The target was human CD70 antigen (THD domain): DVAELQLNHTGPQQDPRLYWQGGPALGRSFLHGPELDKGQLRIHRDGIYMVHIQVTLAICSSTTASRHHPTTLAVGICSPASRSISLLRLSFHQGCTIASQRLTPLARGDTLCTNLTGTLLPSRNTDETFFGVQWV

The starting nanobody, numbered sequentially like the target, was: EVQLVESGGGLVQPGRSLTLSCAASGFTVEDSLMGWYRQAPGKQRELVAAILEDRTFYADSVKGRFTISRDNAKNSIYLQMNSLRPEDTALYYCARGELDEGGKVQVYWGQGTQVTVSS

In silico complex, binder last:
Amino acid sequence: DVAELQLNHTGPQQDPRLYWQGGPALGRSFLHGPELDKGQLRIHRDGIYMVHIQVTLAICSSTTASRHHPTTLAVGICSPASRSISLLRLSFHQGCTIASQRLTPLARGDTLCTNLTGTLLPSRNTDETFFGVQWV
Amino acid sequence: EVQLVESGGGLVQPGRSLTLSCAASGFTVEDSLMGWYRQAPGKQRELVAAILEDRTFYADSVKGRFTISRDNAKNSIYLQMNSLRPEDTALYYCARGELDEGGKVQVYWGQGTQVTVSS
């Protein structure tokens, strides 16, 4: 099981979620096993996964990031509610790009959600903003 | 160096219980992603249970019957196996997963302990 996704769009006002897209028609993205459900990644096989994300802020400099309330990035299991938990929480304190990964067990039916909270917007460039999982 | 030593395997009758132990050295189990895998003859190795911090995970085939636990003072993990079935027969491995600095997954394995369930 493996997925590599590119950013589709951000959520409407007051929705901090990032919405993802993937598939061979989009070039650099693919899904083999996991699926997208309304822009969110859903796991179909129990196991240990490497979860990775990179987000670059679109109009940002290190001075801009330092002067504002920190923009934060969170990745977690958002469904089902009984398994809801944070997996990664990161802040753009000293730069415009965050990349991180974590090994974690995931169960069939887990949905992974990503939140970008703050006033700055993510880059849509596929080499700057991407999200994925790899079954280990 | 990282070492994982499994023990507690054996021959048991169906319906009985067995506890596997894994003593770790060279790292601290408290901060690690630890798990139990099993491999039956001619089959691929499969994840049975895992523990990371406060979270546990179990394969569907063992939910409700097996329990993973950690003893930080003994730097060890355990697998309590209840209501054993013949299909649980396998070589059981203790494992540690980690990411290196380059983001590459590294898995450290023990030598395994055999569990045989038959009448």

All structures and binding outcomes described here were computed predictions, not measurements.

The first mutant, p.Leu52Trp + p.Arg55Ile + p.Gly97Ser, ranked lower than the starting nanobody, which remained the baseline. In the binder's CDR2, Arg55 had rested against target Ile85 and hydrogen-bonded to Thr104 and the Pro105 backbone, while binder Leu52 and Gly97 had only grazed the surface. An isoleucine side chain cannot form those bonds, but the mutant had no reliable pose, and no single change could be blamed.

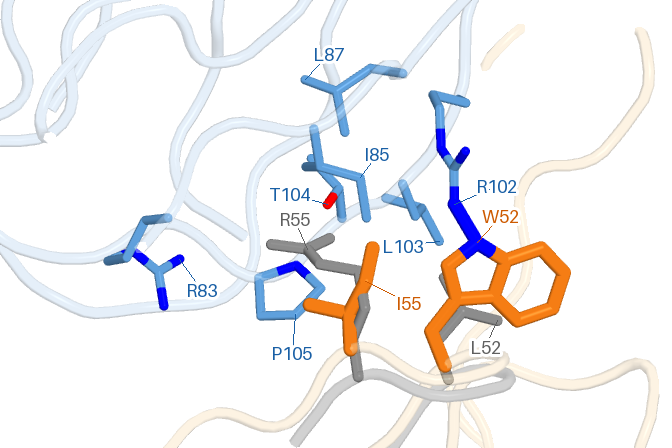
The changes p.Arg55Ile + p.Leu52Trp, with old side chains in gray, new ones in orange, and target residues including Ile85, Thr104 and Pro105 in blue. Dashes in these pictures mark polar contacts in a single prediction; the text goes by what most predictions agree on, which may be fewer bonds.

With p.Glu53Asp, predicted binding stayed about the same, and the change was not kept. Glu53 in CDR2 had formed a salt bridge with target Arg102. Aspartate carries the same charge on a shorter side chain, but the modelled complex was too uncertain to show whether the bridge survived.

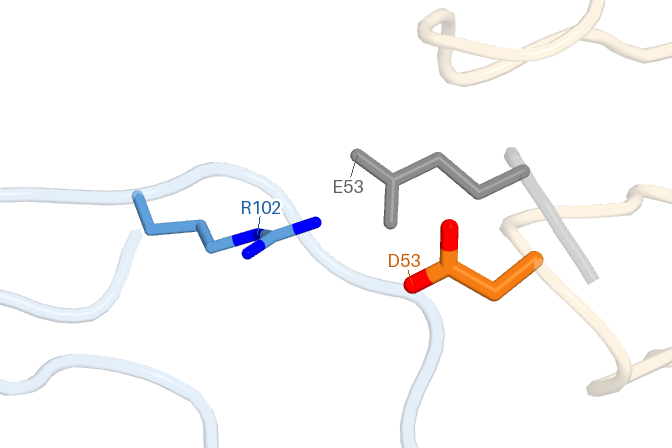
The change p.Glu53Asp, with target Arg102.

The CDR3 change p.Leu99Phe was predicted to weaken binding. Leu99 had nestled against target Met50, Gln101, Arg102 and Leu103. Phenylalanine is also hydrophobic, but its broad, rigid ring may have fitted this patch poorly; the mutant could not be placed with confidence.

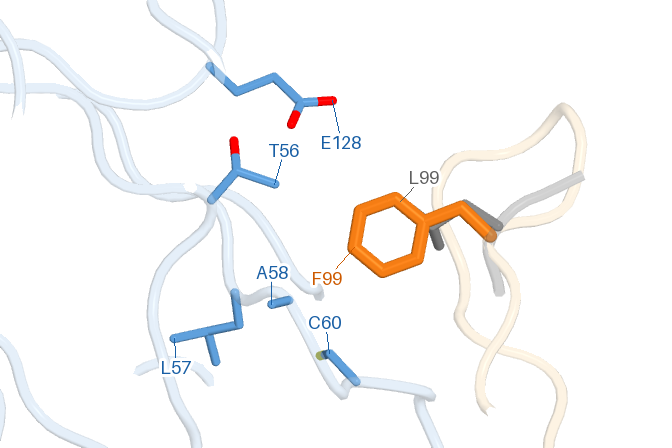
The change p.Leu99Phe, with the old binder laid onto the new pose and target Thr56, Leu57, Ala58, Cys60 and Glu128 drawn.

At the same position, p.Leu99Asn ranked lower too. Asparagine is close to leucine in size but polar, so it was probably a poor partner for target Met50 and Leu103. No dependable pose emerged to confirm this.

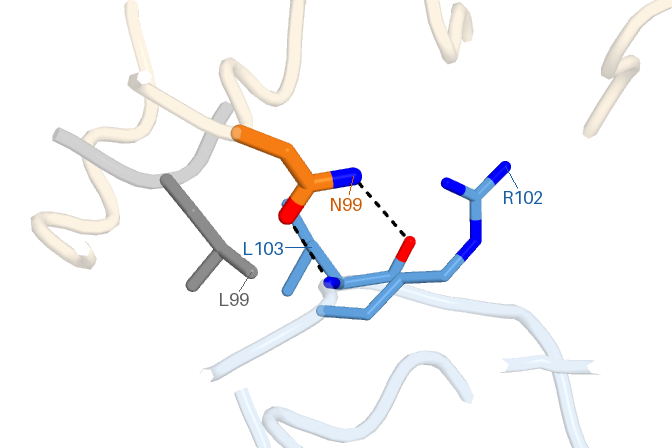
The change p.Leu99Asn, with target Arg102 and Leu103.

Next, p.Leu33Tyr + p.Phe57Lys + p.Ala59Asn was predicted to weaken binding. Leu33 in CDR1 had lain against target Ile48, Leu103 and Pro105. In CDR2, Phe57 had covered target Asp46, Gly47 and Pro105 through Ala107, while binder Ala59 only brushed Asp46. Disturbing two hydrophobic contacts at once was a plausible cause, though the new arrangement was unresolved.

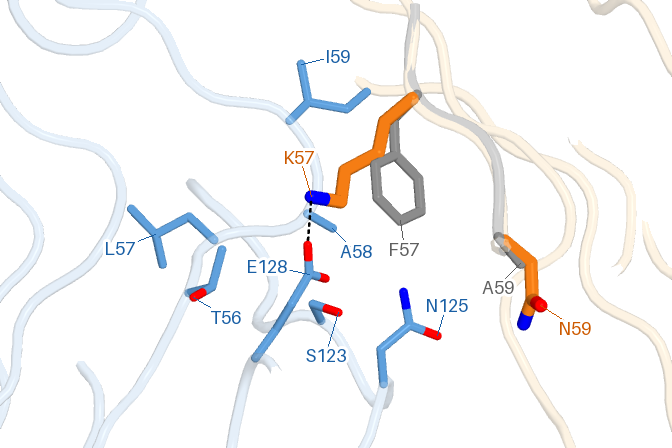
The changes p.Phe57Lys + p.Ala59Asn, with the old binder laid onto the new pose and target residues including Thr56, Leu57, Ile59 and Glu128.

The mutant p.Val105Pro ranked about level with the baseline and was set aside. Val105 in the binder's CDR3 had touched target Met50, Leu103 and Val136. Proline, also small and nonpolar, might have served similarly, but its contacts could not be established.

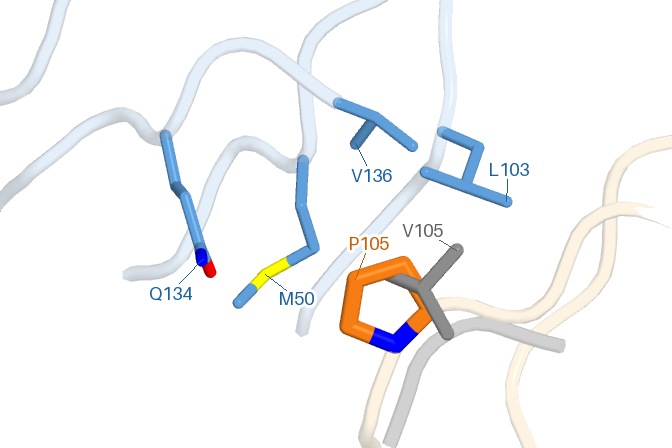
The change p.Val105Pro, with target Met50, Leu103, Gln134 and Val136.

Combining p.Ala50Ile + p.Leu52Tyr + p.Leu99Ile gave a mutant that ranked lower. Binder Ala50 had only skimmed target Ile48, as binder Leu52 had skimmed target Arg102 and Leu103. Both grew bulkier, while isoleucine moved the branch point of the well-packed side chain at position 99. Without a trustworthy pose, these effects could not be separated.

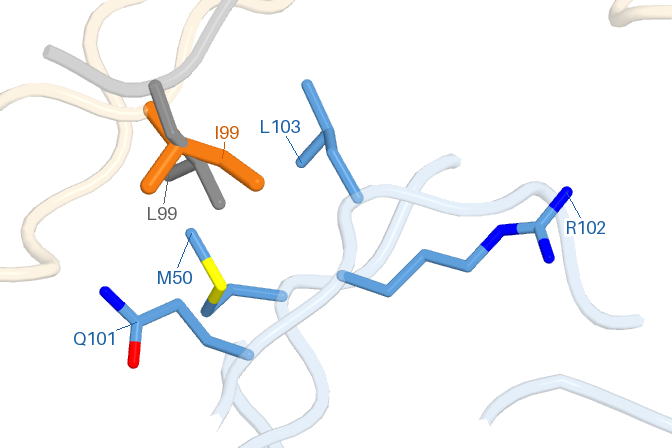
The change p.Leu99Ile, with target Met50, Gln101, Arg102 and Leu103.

The CDR2 change p.Phe57Tyr was predicted to strengthen binding greatly, and this mutant became the baseline. The ring stayed on target Asp46 and Gly47 but left Pro105, Leu106 and Ala107. Elsewhere, binder Leu52 gained contact with target Thr104, and framework Leu47 lost target Gly47. A ring bearing a hydroxyl may have better suited the polar edge around Asp46, although no new hydrogen bond appeared and the contacts did not explain the size of the gain.

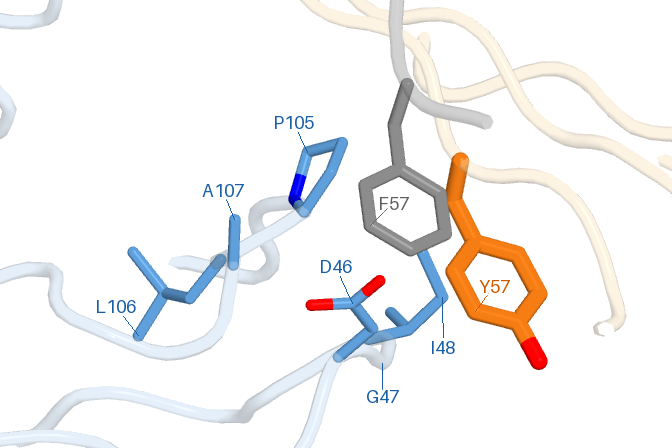
The change p.Phe57Tyr, with target Asp46, Gly47, Ile48, Pro105, Leu106 and Ala107.

Tried again on the Tyr57 baseline, p.Leu99Phe ranked far lower. Leucine's fit against target Met50 and Gln101 through Leu103 again gave way to an uncertain placement. The same direction in two backgrounds suggested that this patch needed leucine's shape as well as its hydrophobicity.

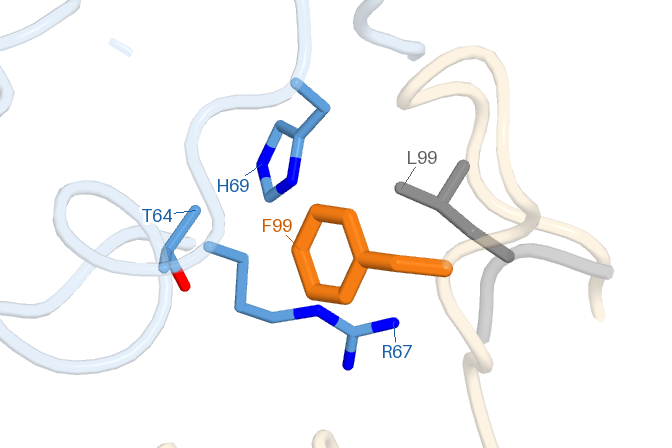
The change p.Leu99Phe, with the old binder laid onto the new pose and target Thr64, Arg67 and His69 drawn.

For p.Arg55Val, the prediction was much weaker binding. In this baseline, binder Arg55 had leaned on target Ile85 and donated a hydrogen bond to the backbone of target Pro105. Valine has neither the reach nor a side-chain donor, which probably explained the loss, though no credible pose was found.

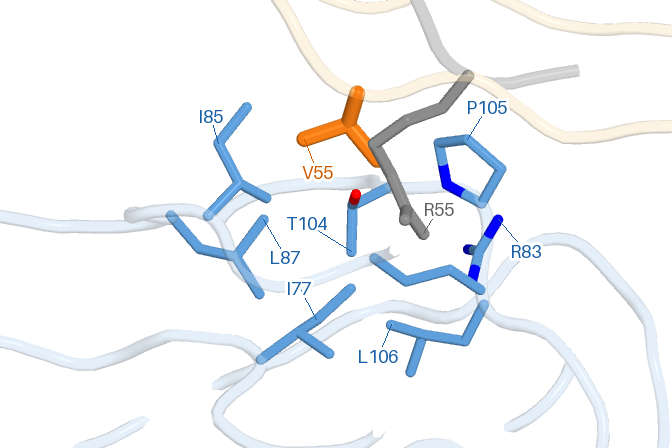
The change p.Arg55Val, with target residues including Arg83, Ile85, Thr104 and Pro105.

In CDR3, p.Gly97Phe ranked lower. Where glycine had hardly reached target Leu103, the ring met target Ile48 and Val136. Binder Gln44 gained a hydrogen bond to target Arg45, and binder Leu47 and Ala50 picked up target Gly47 and Pro105, respectively. However, binder Leu33 and Leu52 both lost Pro105, and Leu52 also lost target Thr104. The ring seemed to have shifted the interface, trading existing contacts for less useful ones.

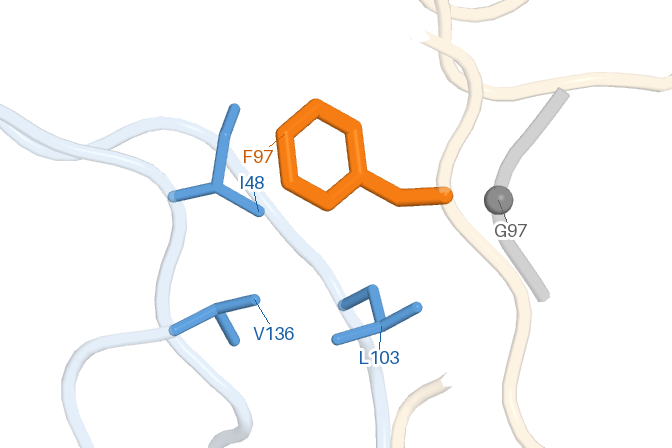
The change p.Gly97Phe, with target Ile48, Leu103 and Val136.

The mutant p.Leu33Phe + p.Gly97Phe + p.Leu99Asn was predicted to weaken binding sharply. All three original residues had bordered target Leu103, and where their replacements sat was unclear. The changes at 97 and 99 had each ranked lower alone, so this result said little about phenylalanine at 33.

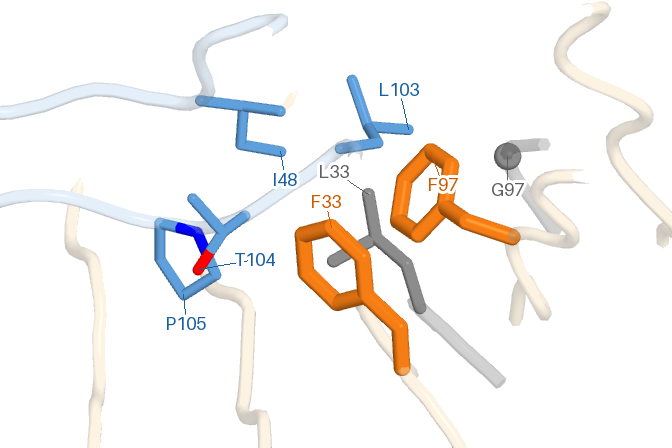
The changes p.Leu33Phe + p.Gly97Phe, with target Ile48, Leu103, Thr104 and Pro105.

The mutant p.Asp54Trp + p.Gly97Leu + p.Val105Leu ranked higher, and all three changes joined Tyr57 in the baseline. Binder position 54 had no consistent target contact before or after, and Leu97, like glycine, only grazed target Leu103. Binder Leu105 kept valine's contact with Leu103 but not with target Val136, while binder Tyr57 gained target Ile48. A subtle resettling on the hydrophobic surface may have helped, but no one change could take the credit.

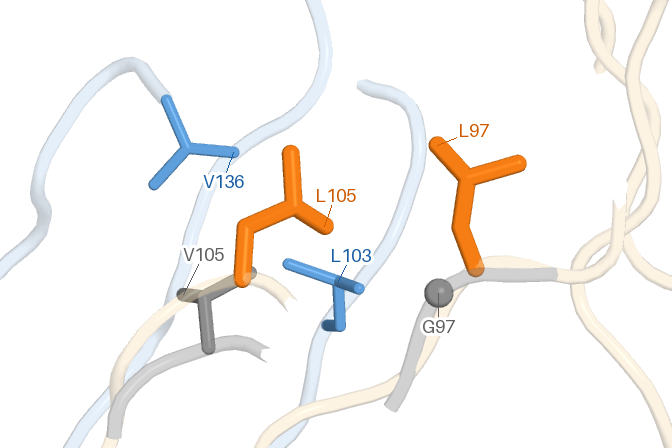
The changes p.Val105Leu + p.Gly97Leu, with target Leu103 and Val136.

With p.Leu52Gln + p.Thr56Glu + p.Asp100Ser, the design ranked far lower. Binder position 52 exchanged its packing against target Thr104 and Pro105 for a hydrogen bond to the Leu103 backbone, and positions 56 and 100 lost their faint contacts. Binder Leu47 and Ala50 gained some packing, but Tyr57 left target Ile48, framework Lys63 lost its salt bridge to target Asp46, and binder Arg55 came near the like-charged target Arg83. The new hydrogen bond apparently did not repay these costs.

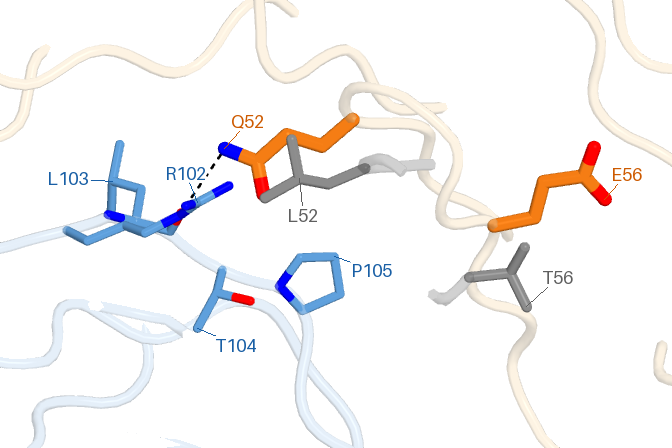
The changes p.Leu52Gln + p.Thr56Glu, with target Arg102, Leu103, Thr104 and Pro105.

The CDR1 change p.Ser32Val was predicted to strengthen binding and was carried forward. Neither serine nor valine made lasting contact with the target, though binder Ala50 now settled against target Ile48. The benefit was presumably indirect, perhaps through the shape of the loop carrying Leu33.

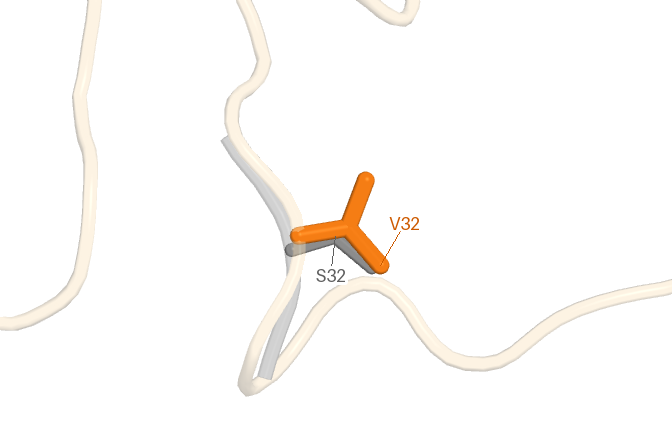
The change p.Ser32Val, with no target residue close enough to be drawn.

The best design overall carried p.Ser32Val + p.Asp54Trp + p.Phe57Tyr + p.Gly97Leu + p.Val105Leu and ranked far higher than the start. Its interface was predicted with moderate confidence. In this model, binder Trp54 lay against target Arg83 and Ile85, and binder Leu105 reached target Val136, contacts not evident when those changes were introduced.

Its sequence was: EVQLVESGGGLVQPGRSLTLSCAASGFTVEDVLMGWYRQAPGKQRELVAAILEWRTYYADSVKGRFTISRDNAKNSIYLQMNSLRPEDTALYYCARLELDEGGKLQVYWGQGTQVTVSS

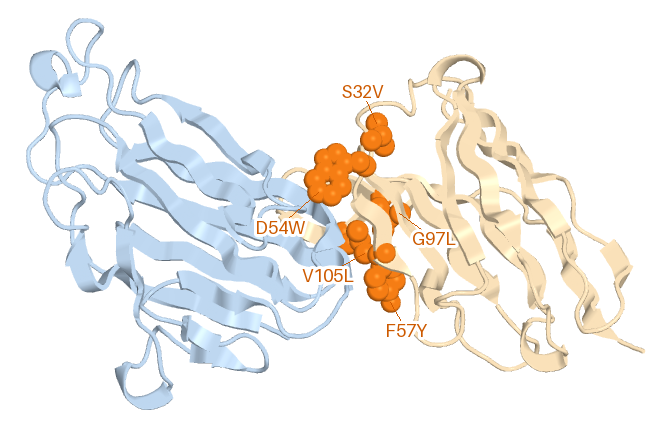
The whole final complex, with the target in pale blue, the binder in pale orange and the side chains that differ from the start as orange spheres.

Taken together, the predictions favored a binder that covered CD70's hydrophobic strand residues Ile48, Met50, Leu103 and Pro105 with aliphatic side chains, supplied by binder Leu33, Leu47, Ala50, Leu52, Leu99 and Leu105. The clearest single gain came from tyrosine at binder position 57, over target Asp46 and Gly47, and valine at 32 helped without touching the target. Polar contacts surrounded this core: binder Arg55 hydrogen-bonded to target Thr104 and the Pro105 backbone, while binder Glu53 and Lys63 paired with target Arg102 and Asp46, respectively.

The predictions disfavored phenylalanine or asparagine at binder position 99, valine at 55 and phenylalanine at 97. Replacing Leu33 or Leu52 also accompanied lower rankings, though only in combined mutants. They favored keeping the leucine core and the long hydrogen-bond donor at 55, and avoiding new contacts that came at the expense of packing on target Thr104 and Pro105.